# Mutations in a minibinder against a HigA2-like domain

A tryptophan sits near the middle of a mostly helical site on the HigA2-like helix-turn-helix domain-containing protein from Azospirillum. An 87-residue minibinder faces this site with its second and third helices. All structures are computed, and every verdict on binding is a prediction from a modelled interface rather than a measurement.

Target: METFEAVGDPGLLHQKNALAGWIALIAEDRGLGAEEIAPIAEIDRELAAAILGGTVMGVPLSVLDRTLRTLENRPH

Starting binder: MSEEALLRLVRLMRRALTVREDPREIRRIVREAREAFFEEYEEISESGDPDYEEEFRELSAMEREIRRAARRRLRRYREEARREAAA

Co-folded model of the target and the binder:
């Protein structure tokens, strides 16, 4: 089943929300805002803010996954 | 959700609620919970279970509770550290 936006995959939305939540937890723990996350994950500041705010329905799952893994791999 | 996955998530929840205020341990629990969540998501997706939407919802709710517990513990750690620095 492809993205929920195309075919209504509820599992995809749950995955996106979970990833956004983990990103937000790491960001809060490390004191990172959208300004800091954007260059780390090589994403637009507005996109980083959307992720931290949980507005991720239109964000590709691959972008969320990459953002999370990039933050996890960065030394604290 | 399989019984094995449920037990794993319950154990992670218990650890998040009982771990001492050591942020390294809390971060480790967070990573383990995330990995368990995605392992179960893949298993549900591969199973062809007609109730997969309910299973995803239940798994997501558990994962969210573990994440919230860890976040509360990390907040208390930071708040306590700030109070000690201000004393």
């Amino acid at each position: 089943m492809e993205t929920f936006e195309a075919v209504g995959d509820p599992g995809l939305l749950h995955q996106k929300n979970a990833l956004a939540g983990w990103i937000a937890l790491i960001a809060e723990d490390r004191g990172l805002g959208a300004e800091e996350i954007a260059p780390i994950a090589e994403i637009d500041r507005e996109l980083a803010a959307a992720i931290l705010g949980g507005t991720v329905m239109g964000v590709p799952l691959s972008v969320l996954d990459r953002t999370l893994r990039t933050l996890e791999n960065r030394p604290h | 959700m399989s019984e094995e996955a449920l037990l794993r998530l319950v154990r992670l929840m218990r650890r998040a609620l009982t771990v001492r205020e050591d942020p390294r341990e809390i971060r480790r629990i967070v990573r383990e919970a995330r990995e368990a969540f995605f392992e179960e998501y893949e298993e549900i997706s591969e199973s062809g279970d007609p109730d997969y939407e309910e299973e995803f919802r239940e798994l997501s709710a558990m994962e969210r509770e573990i994440r919230r517990a860890a976040r509360r513990r990390l907040r208390r750690y930071r708040e306590e550290a700030r109070r000690e620095a201000a004393a």

Each trial mutates the parent, meaning the best design so far, and is compared with it.

## Arg67Glu

With Arg67Glu, the binder's predicted affinity for the target falls. In the parent, this third-helix arginine lies against target Gly21, Trp22 and Leu25. Glutamate is shorter and oppositely charged, and may cover that nonpolar patch less well, but the mutant has no reliable pose in which to check. Arg67 stays.

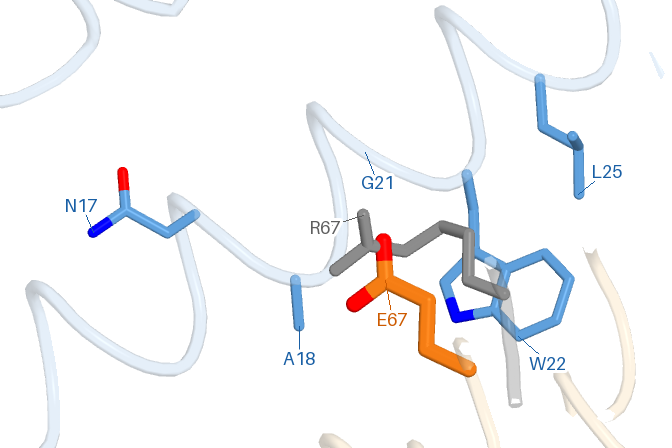
Arg67Glu near target Gly21, Trp22 and Leu25, with the old side chain gray, the new one orange and target residues blue. In every panel, a dashed line is a polar contact in that particular model; some don't hold up in repeat predictions, and the text doesn't count them.

## Phe56Leu + Arg57Asp

Phe56Leu + Arg57Asp probably makes a better binder, according to the prediction. On the third helix, Phe56 touches target Gly11 and His14, while leucine keeps only His14. Arg57 grazes that histidine, whereas aspartate forms a hydrogen bond with it. Either the smaller side chain or the new polar contact could contribute, and both mutations are carried forward.

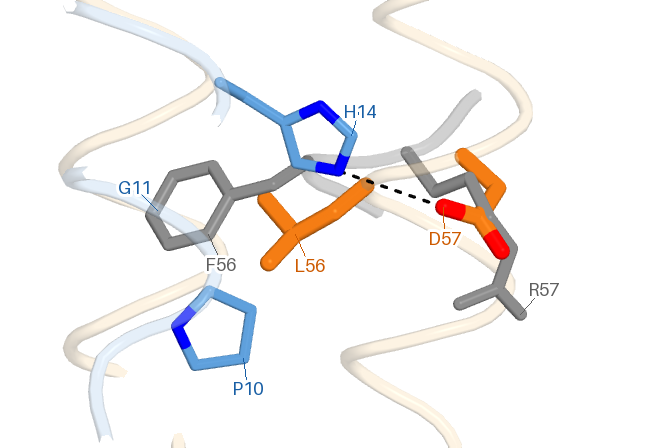
Phe56Leu + Arg57Asp beside target Pro10, Gly11 and His14.

## Arg67Leu

After Arg67Leu, the binder is expected to lose affinity relative to the parent. Leucine might seem suited to target Gly21, Trp22 and Leu25, but its placement cannot be modelled with confidence. Nonpolar character alone apparently does not replace arginine's reach and charged tip. The parent is unchanged.

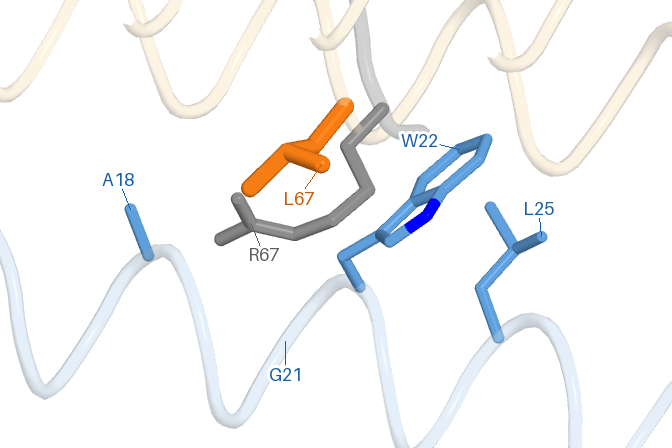
Arg67Leu with target Ala18, Gly21, Trp22 and Leu25.

## Arg34Glu + Arg67Ile

Arg34Glu + Arg67Ile is predicted to bind far more loosely than the parent. Arg34, on the second helix, rests on target Trp22 and Leu68 and forms a salt bridge with Glu72, which a glutamate would be expected to repel. Isoleucine also shortens the side chain facing Trp22 from position 67. With no dependable pose, the loss cannot be apportioned, and both mutations are dropped.

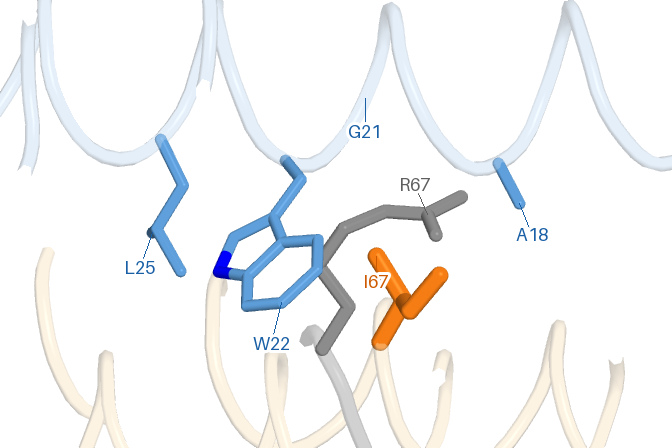
Arg67Ile next to target Gly21, Trp22 and Leu25.

## Arg67Met + Leu74Met

With Arg67Met + Leu74Met, computed affinity declines. Methionine resembles arginine's flexible stalk but lacks the flat, charged end that can lie against an aromatic ring such as target Trp22. The other mutation alters a third-helix contact with target Asp29. The resulting pose is too uncertain to show which matters, and neither is kept.

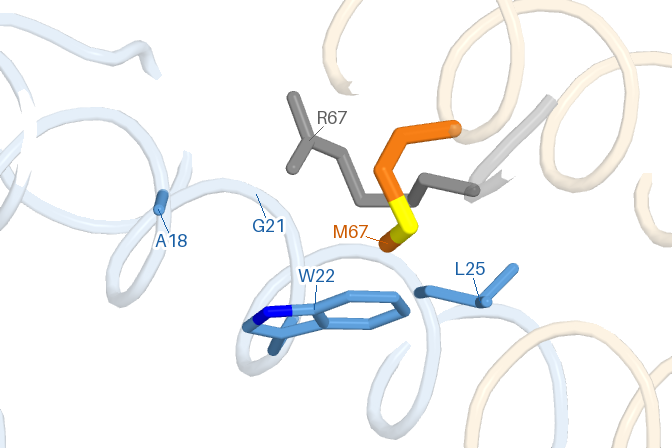
Arg67Met facing target Gly21, Trp22 and Leu25.

## Phe38Met + Tyr52Met

The prediction for Phe38Met + Tyr52Met is a probable improvement in binding. On the second helix, Met38 retains phenylalanine's contacts with target Gln15 and Leu19 but not Ala18. On the third, Met52 only brushes target Pro10, where tyrosine packed. Binder Leu56 gains target Gly11, and binder Ser60 loses a hydrogen bond to His14. Flexible side chains may fit more easily than rings, although the contacts do not establish this. Both enter the parent.

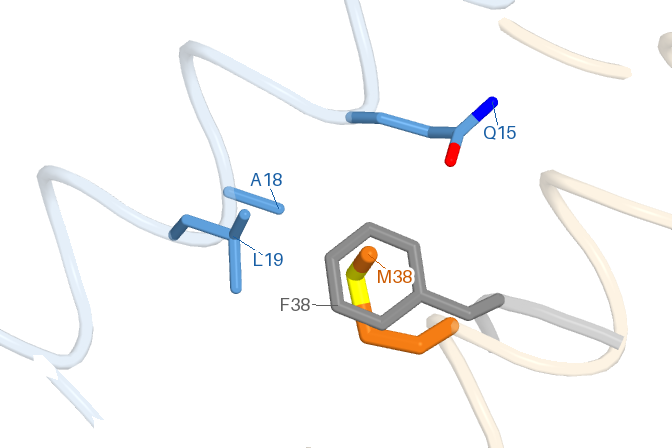
Phe38Met among target Gln15, Ala18 and Leu19.

## Glu42Val + Arg73Ile

After Glu42Val + Arg73Ile, the binder shows a predicted gain in affinity. Second-helix position 42 skims target Gln15 before and after, and third-helix position 73 has no lasting target contact in either form. Binder Arg71 and Leu74 gain packing on target Leu25, while binder Arg75 stops packing on Glu28. The benefit may therefore be indirect. Both mutations are retained.

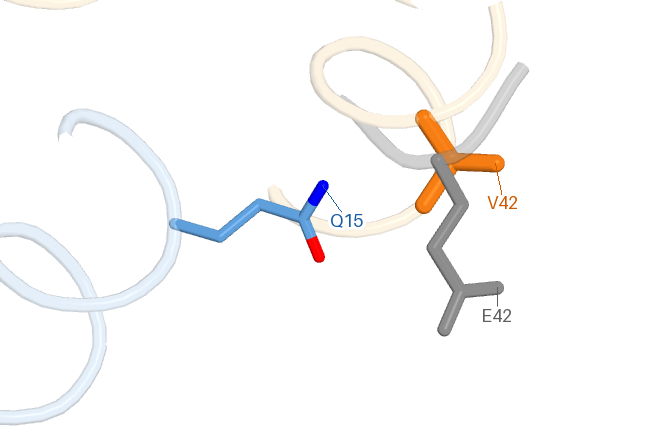
Glu42Val and target Gln15.

## Glu43Arg

Glu43Arg probably binds more tightly than the parent, as modelled. Neither side chain at this second-helix position makes a persistent contact with the target, so contacts do not explain the gain. Reversing the charge might help electrostatically, since the binder is rich in glutamate nearby and the target is acidic. Arg43 is carried forward.

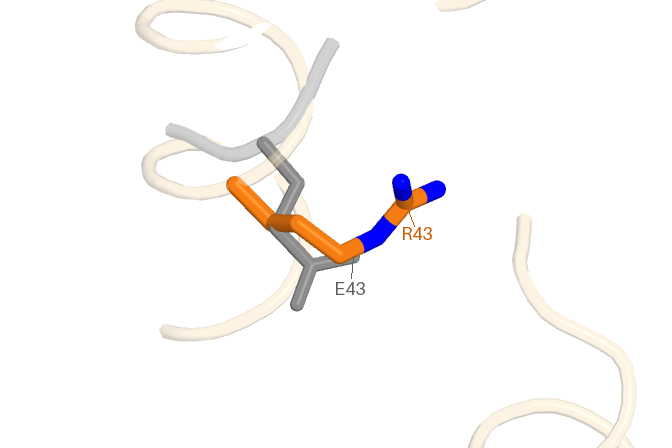
Glu43Arg, with no target residue close enough to be drawn.

## Glu32Gln + Tyr41Leu + Arg71Lys

With Glu32Gln + Tyr41Leu + Arg71Lys, predicted affinity rises. On the second helix, position 32 stays clear of the target, while position 41 moves from target His14, Gln15 and Ala18 to Gly11 and Gln15. On the third, Lys71 still touches target Glu28 but lacks arginine's salt bridge to it and its contact with Leu25.

Packing also shifts elsewhere: binder Phe37 gains target Ala18 and Trp22, binder Val30 trades Trp22 for Leu25, and binder Met38 and Glu63 lose Leu19 and Ala18, respectively. No single mutation can be credited, and all three are kept.

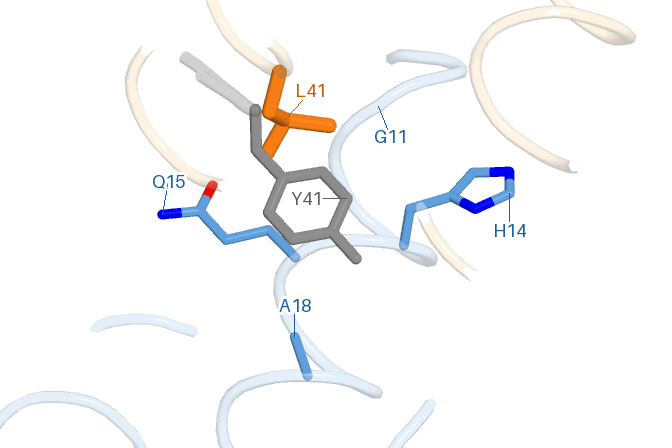
Tyr41Leu near target Gly11, His14, Gln15 and Ala18.

## Ser60Gln + Arg67Phe

Ser60Gln + Arg67Phe is probably a much worse binder by prediction. In the parent's third helix, Ser60 again hydrogen-bonds to target His14, and Arg67 lies on Gly21 and Trp22. A longer glutamine could disturb the former, and a rigid, uncharged ring may not reproduce the latter. No trustworthy pose emerges to test either idea, and the pair is discarded.

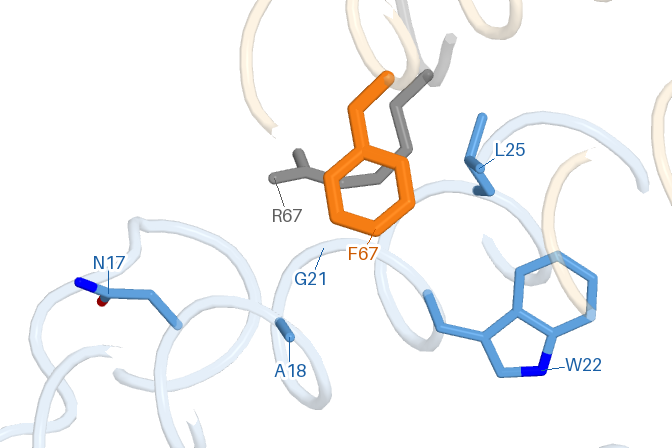
Arg67Phe beside target Gly21, Trp22 and Leu25.

## Ala33Ile + Ala70Leu

After Ala33Ile + Ala70Leu, the binder is expected to gain affinity over the parent. Ala33 on the second helix has no stable target contact, and Ala70 on the third touches target Leu25. Both larger replacements reach target Trp22, plausibly burying more of its ring.

Binder Arg31, Met38 and Leu41 also pick up target Glu72, Leu19 and His14, respectively, while binder Val30 loses Leu25 and Phe37 loses Ala18 and Trp22. Both mutations join the parent.

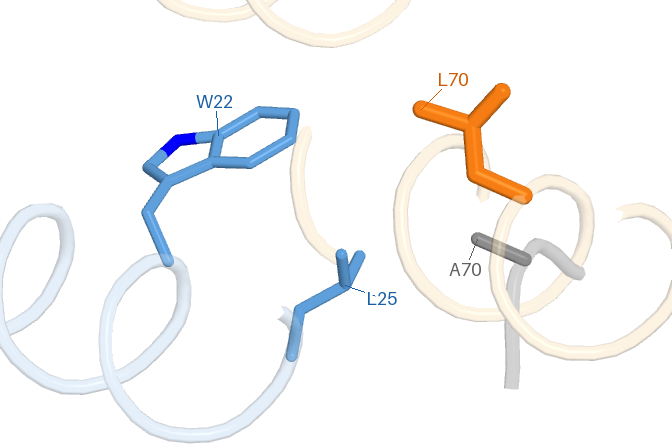
Ala70Leu with target Trp22 and Leu25.

## Met38Leu + Leu74Lys

Met38Leu + Leu74Lys is predicted to bind much more weakly than the parent. Leu38 keeps target Leu19 but loses Gln15. Lys74 forms a salt bridge with target Asp29 but gives up Leu25, which binder Arg67 also leaves. Binder Lys71 gains a salt bridge to target Glu28, while binder Arg78 stops packing on Asp29. The added ion pairs apparently fail to repay the lost packing, and the parent stands.

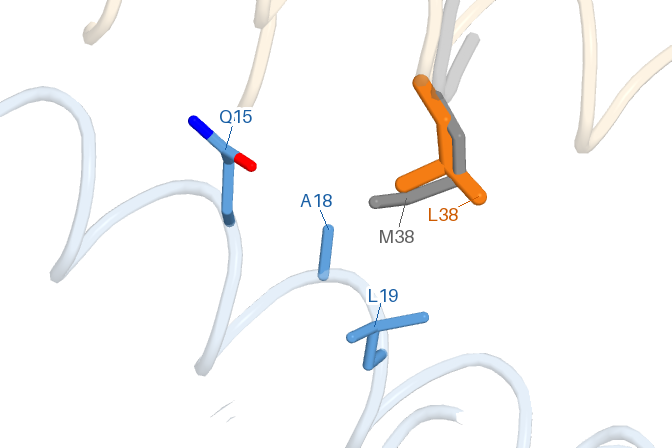
Met38Leu next to target Gln15, Ala18 and Leu19.

## Arg31Lys + Met52Ala

With Arg31Lys + Met52Ala, predicted affinity stays about where it was. Lysine preserves both the positive charge and the second-helix contact with target Glu72. Alanine gives up only methionine's marginal contact with target Pro10. Little changes at the interface, and neither mutation is adopted.

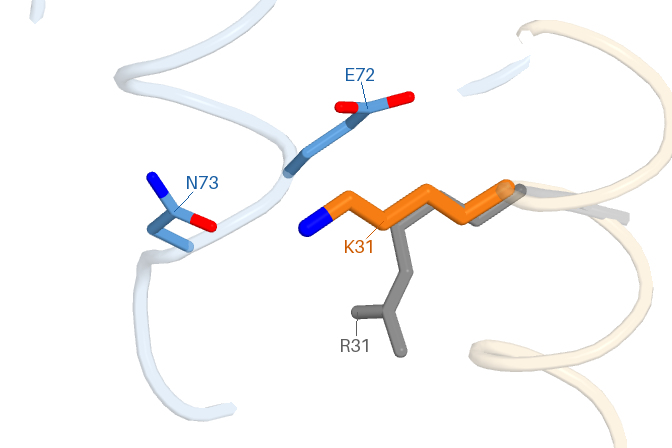
Arg31Lys near target Glu72 and Asn73.

## Leu56Ile + Arg67Gly

The modelled outcome for Leu56Ile + Arg67Gly is a far poorer binder. Isoleucine moves the branch point of a side chain resting on target Pro10 and His14. Glycine removes the side chain covering target Gly21, Trp22 and Leu25, and tends to destabilize helices. Earlier losses at position 67 make it the likelier cause, but the pose is unresolved. Both are rejected.

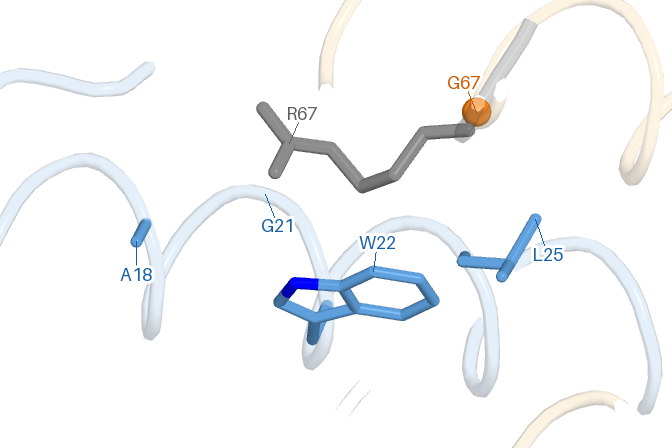
Arg67Gly facing target Gly21, Trp22 and Leu25.

## Ile33Lys + Glu53Asp

After Ile33Lys + Glu53Asp, the binder shows a large predicted loss of affinity. Lys33 fails to keep isoleucine's contact with target Trp22, whereas Asp53, on the third helix, still meets target Pro10. Binder Val30 gains Trp22 and Ser60 regains its His14 hydrogen bond, but binder Leu56 loses Pro10 and Leu74 loses Leu25. Placing a charge where a nonpolar group met the tryptophan is a plausible cause, though it is not tested alone. Neither is kept.

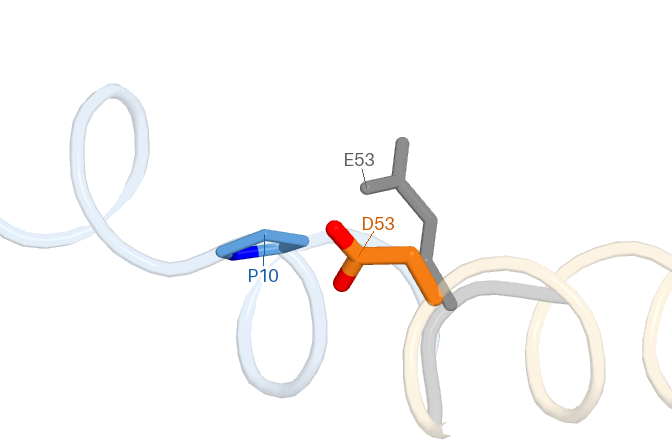
Glu53Asp and target Pro10.

## Arg31Lys + Asp57Arg

Arg31Lys + Asp57Arg is probably indistinguishable from the parent in predicted binding. Lys31 keeps target Glu72 and adds a hydrogen bond to Asn73. Arg57 loses aspartate's hydrogen bond to target His14, but binder Ser60 forms one instead. This exchange may explain the parity, and suggests that Asp57 is not essential. The parent is retained.

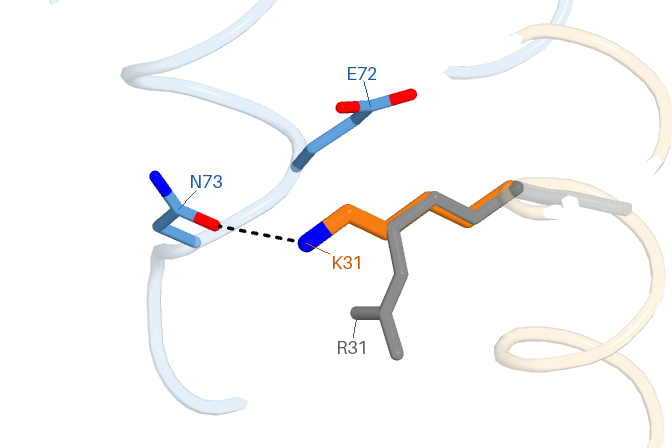
Arg31Lys beside target Glu72 and Asn73.

## Leu74Lys + Arg78Ala

With Leu74Lys + Arg78Ala, computed affinity falls. Lys74 again exchanges packing on target Leu25 for a salt bridge with Asp29, while Ala78, late in the third helix, loses arginine's packing and salt bridge with that aspartate. Binder Val30 gains target Trp22 and Lys71 pairs with Glu28, apparently without making up the difference. Both mutations are dropped.

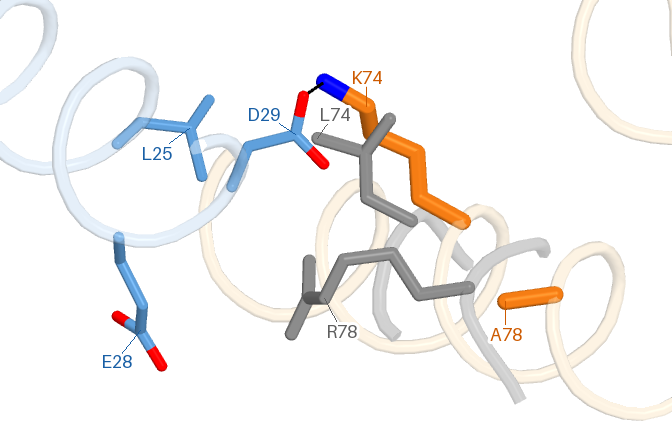
Leu74Lys + Arg78Ala near target Leu25, Glu28 and Asp29.

## The resulting design

The best design is the one produced by Ala33Ile + Ala70Leu, which includes all the mutations retained before it. It is predicted to bind far better than the starting design, with a confidently modelled interface.

Final binder: MSEEALLRLVRLMRRALTVREDPREIRRIVRQIREAFMEELVRISESGDPDMEEELDELSAMEREIRRALKRILRRYREEARREAAA

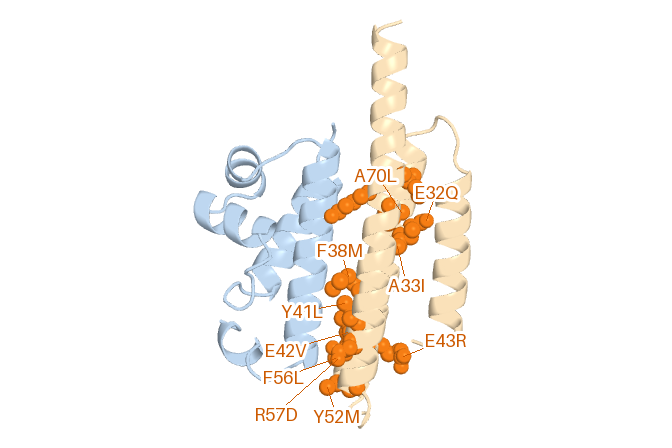
The final complex, with the target pale blue, the binder pale orange and side chains that differ from the start as orange spheres.

## What the target favors

The predictions favor surrounding target Trp22 with nonpolar side chains at binder positions 33 and 70, alongside Arg34, Arg67 and a hydrogen bond from Glu63. Arginine at 67 has the firmest support: every design replacing it fares worse, including the single mutations to glutamate and leucine. Arg34 also pairs with target Glu72.

Along target Pro10 to Leu19, the favored designs use methionine at binder position 38 and leucine at 41 and 56 in place of aromatic rings, although these gains all come in combinations. Binder positions 31, 52 and 57 appear tolerant of the changes tried. At the acidic edge, the predictions favor binder Leu74 against target Leu25, with Arg75 and Arg78 pairing with Glu28 and Asp29.

The changes to avoid, by these predictions, are replacing Arg67 and, on evidence from paired mutations only, reversing the charge at 34 or trading nonpolar packing at 33 or 74 for lysine, even when a new salt bridge results.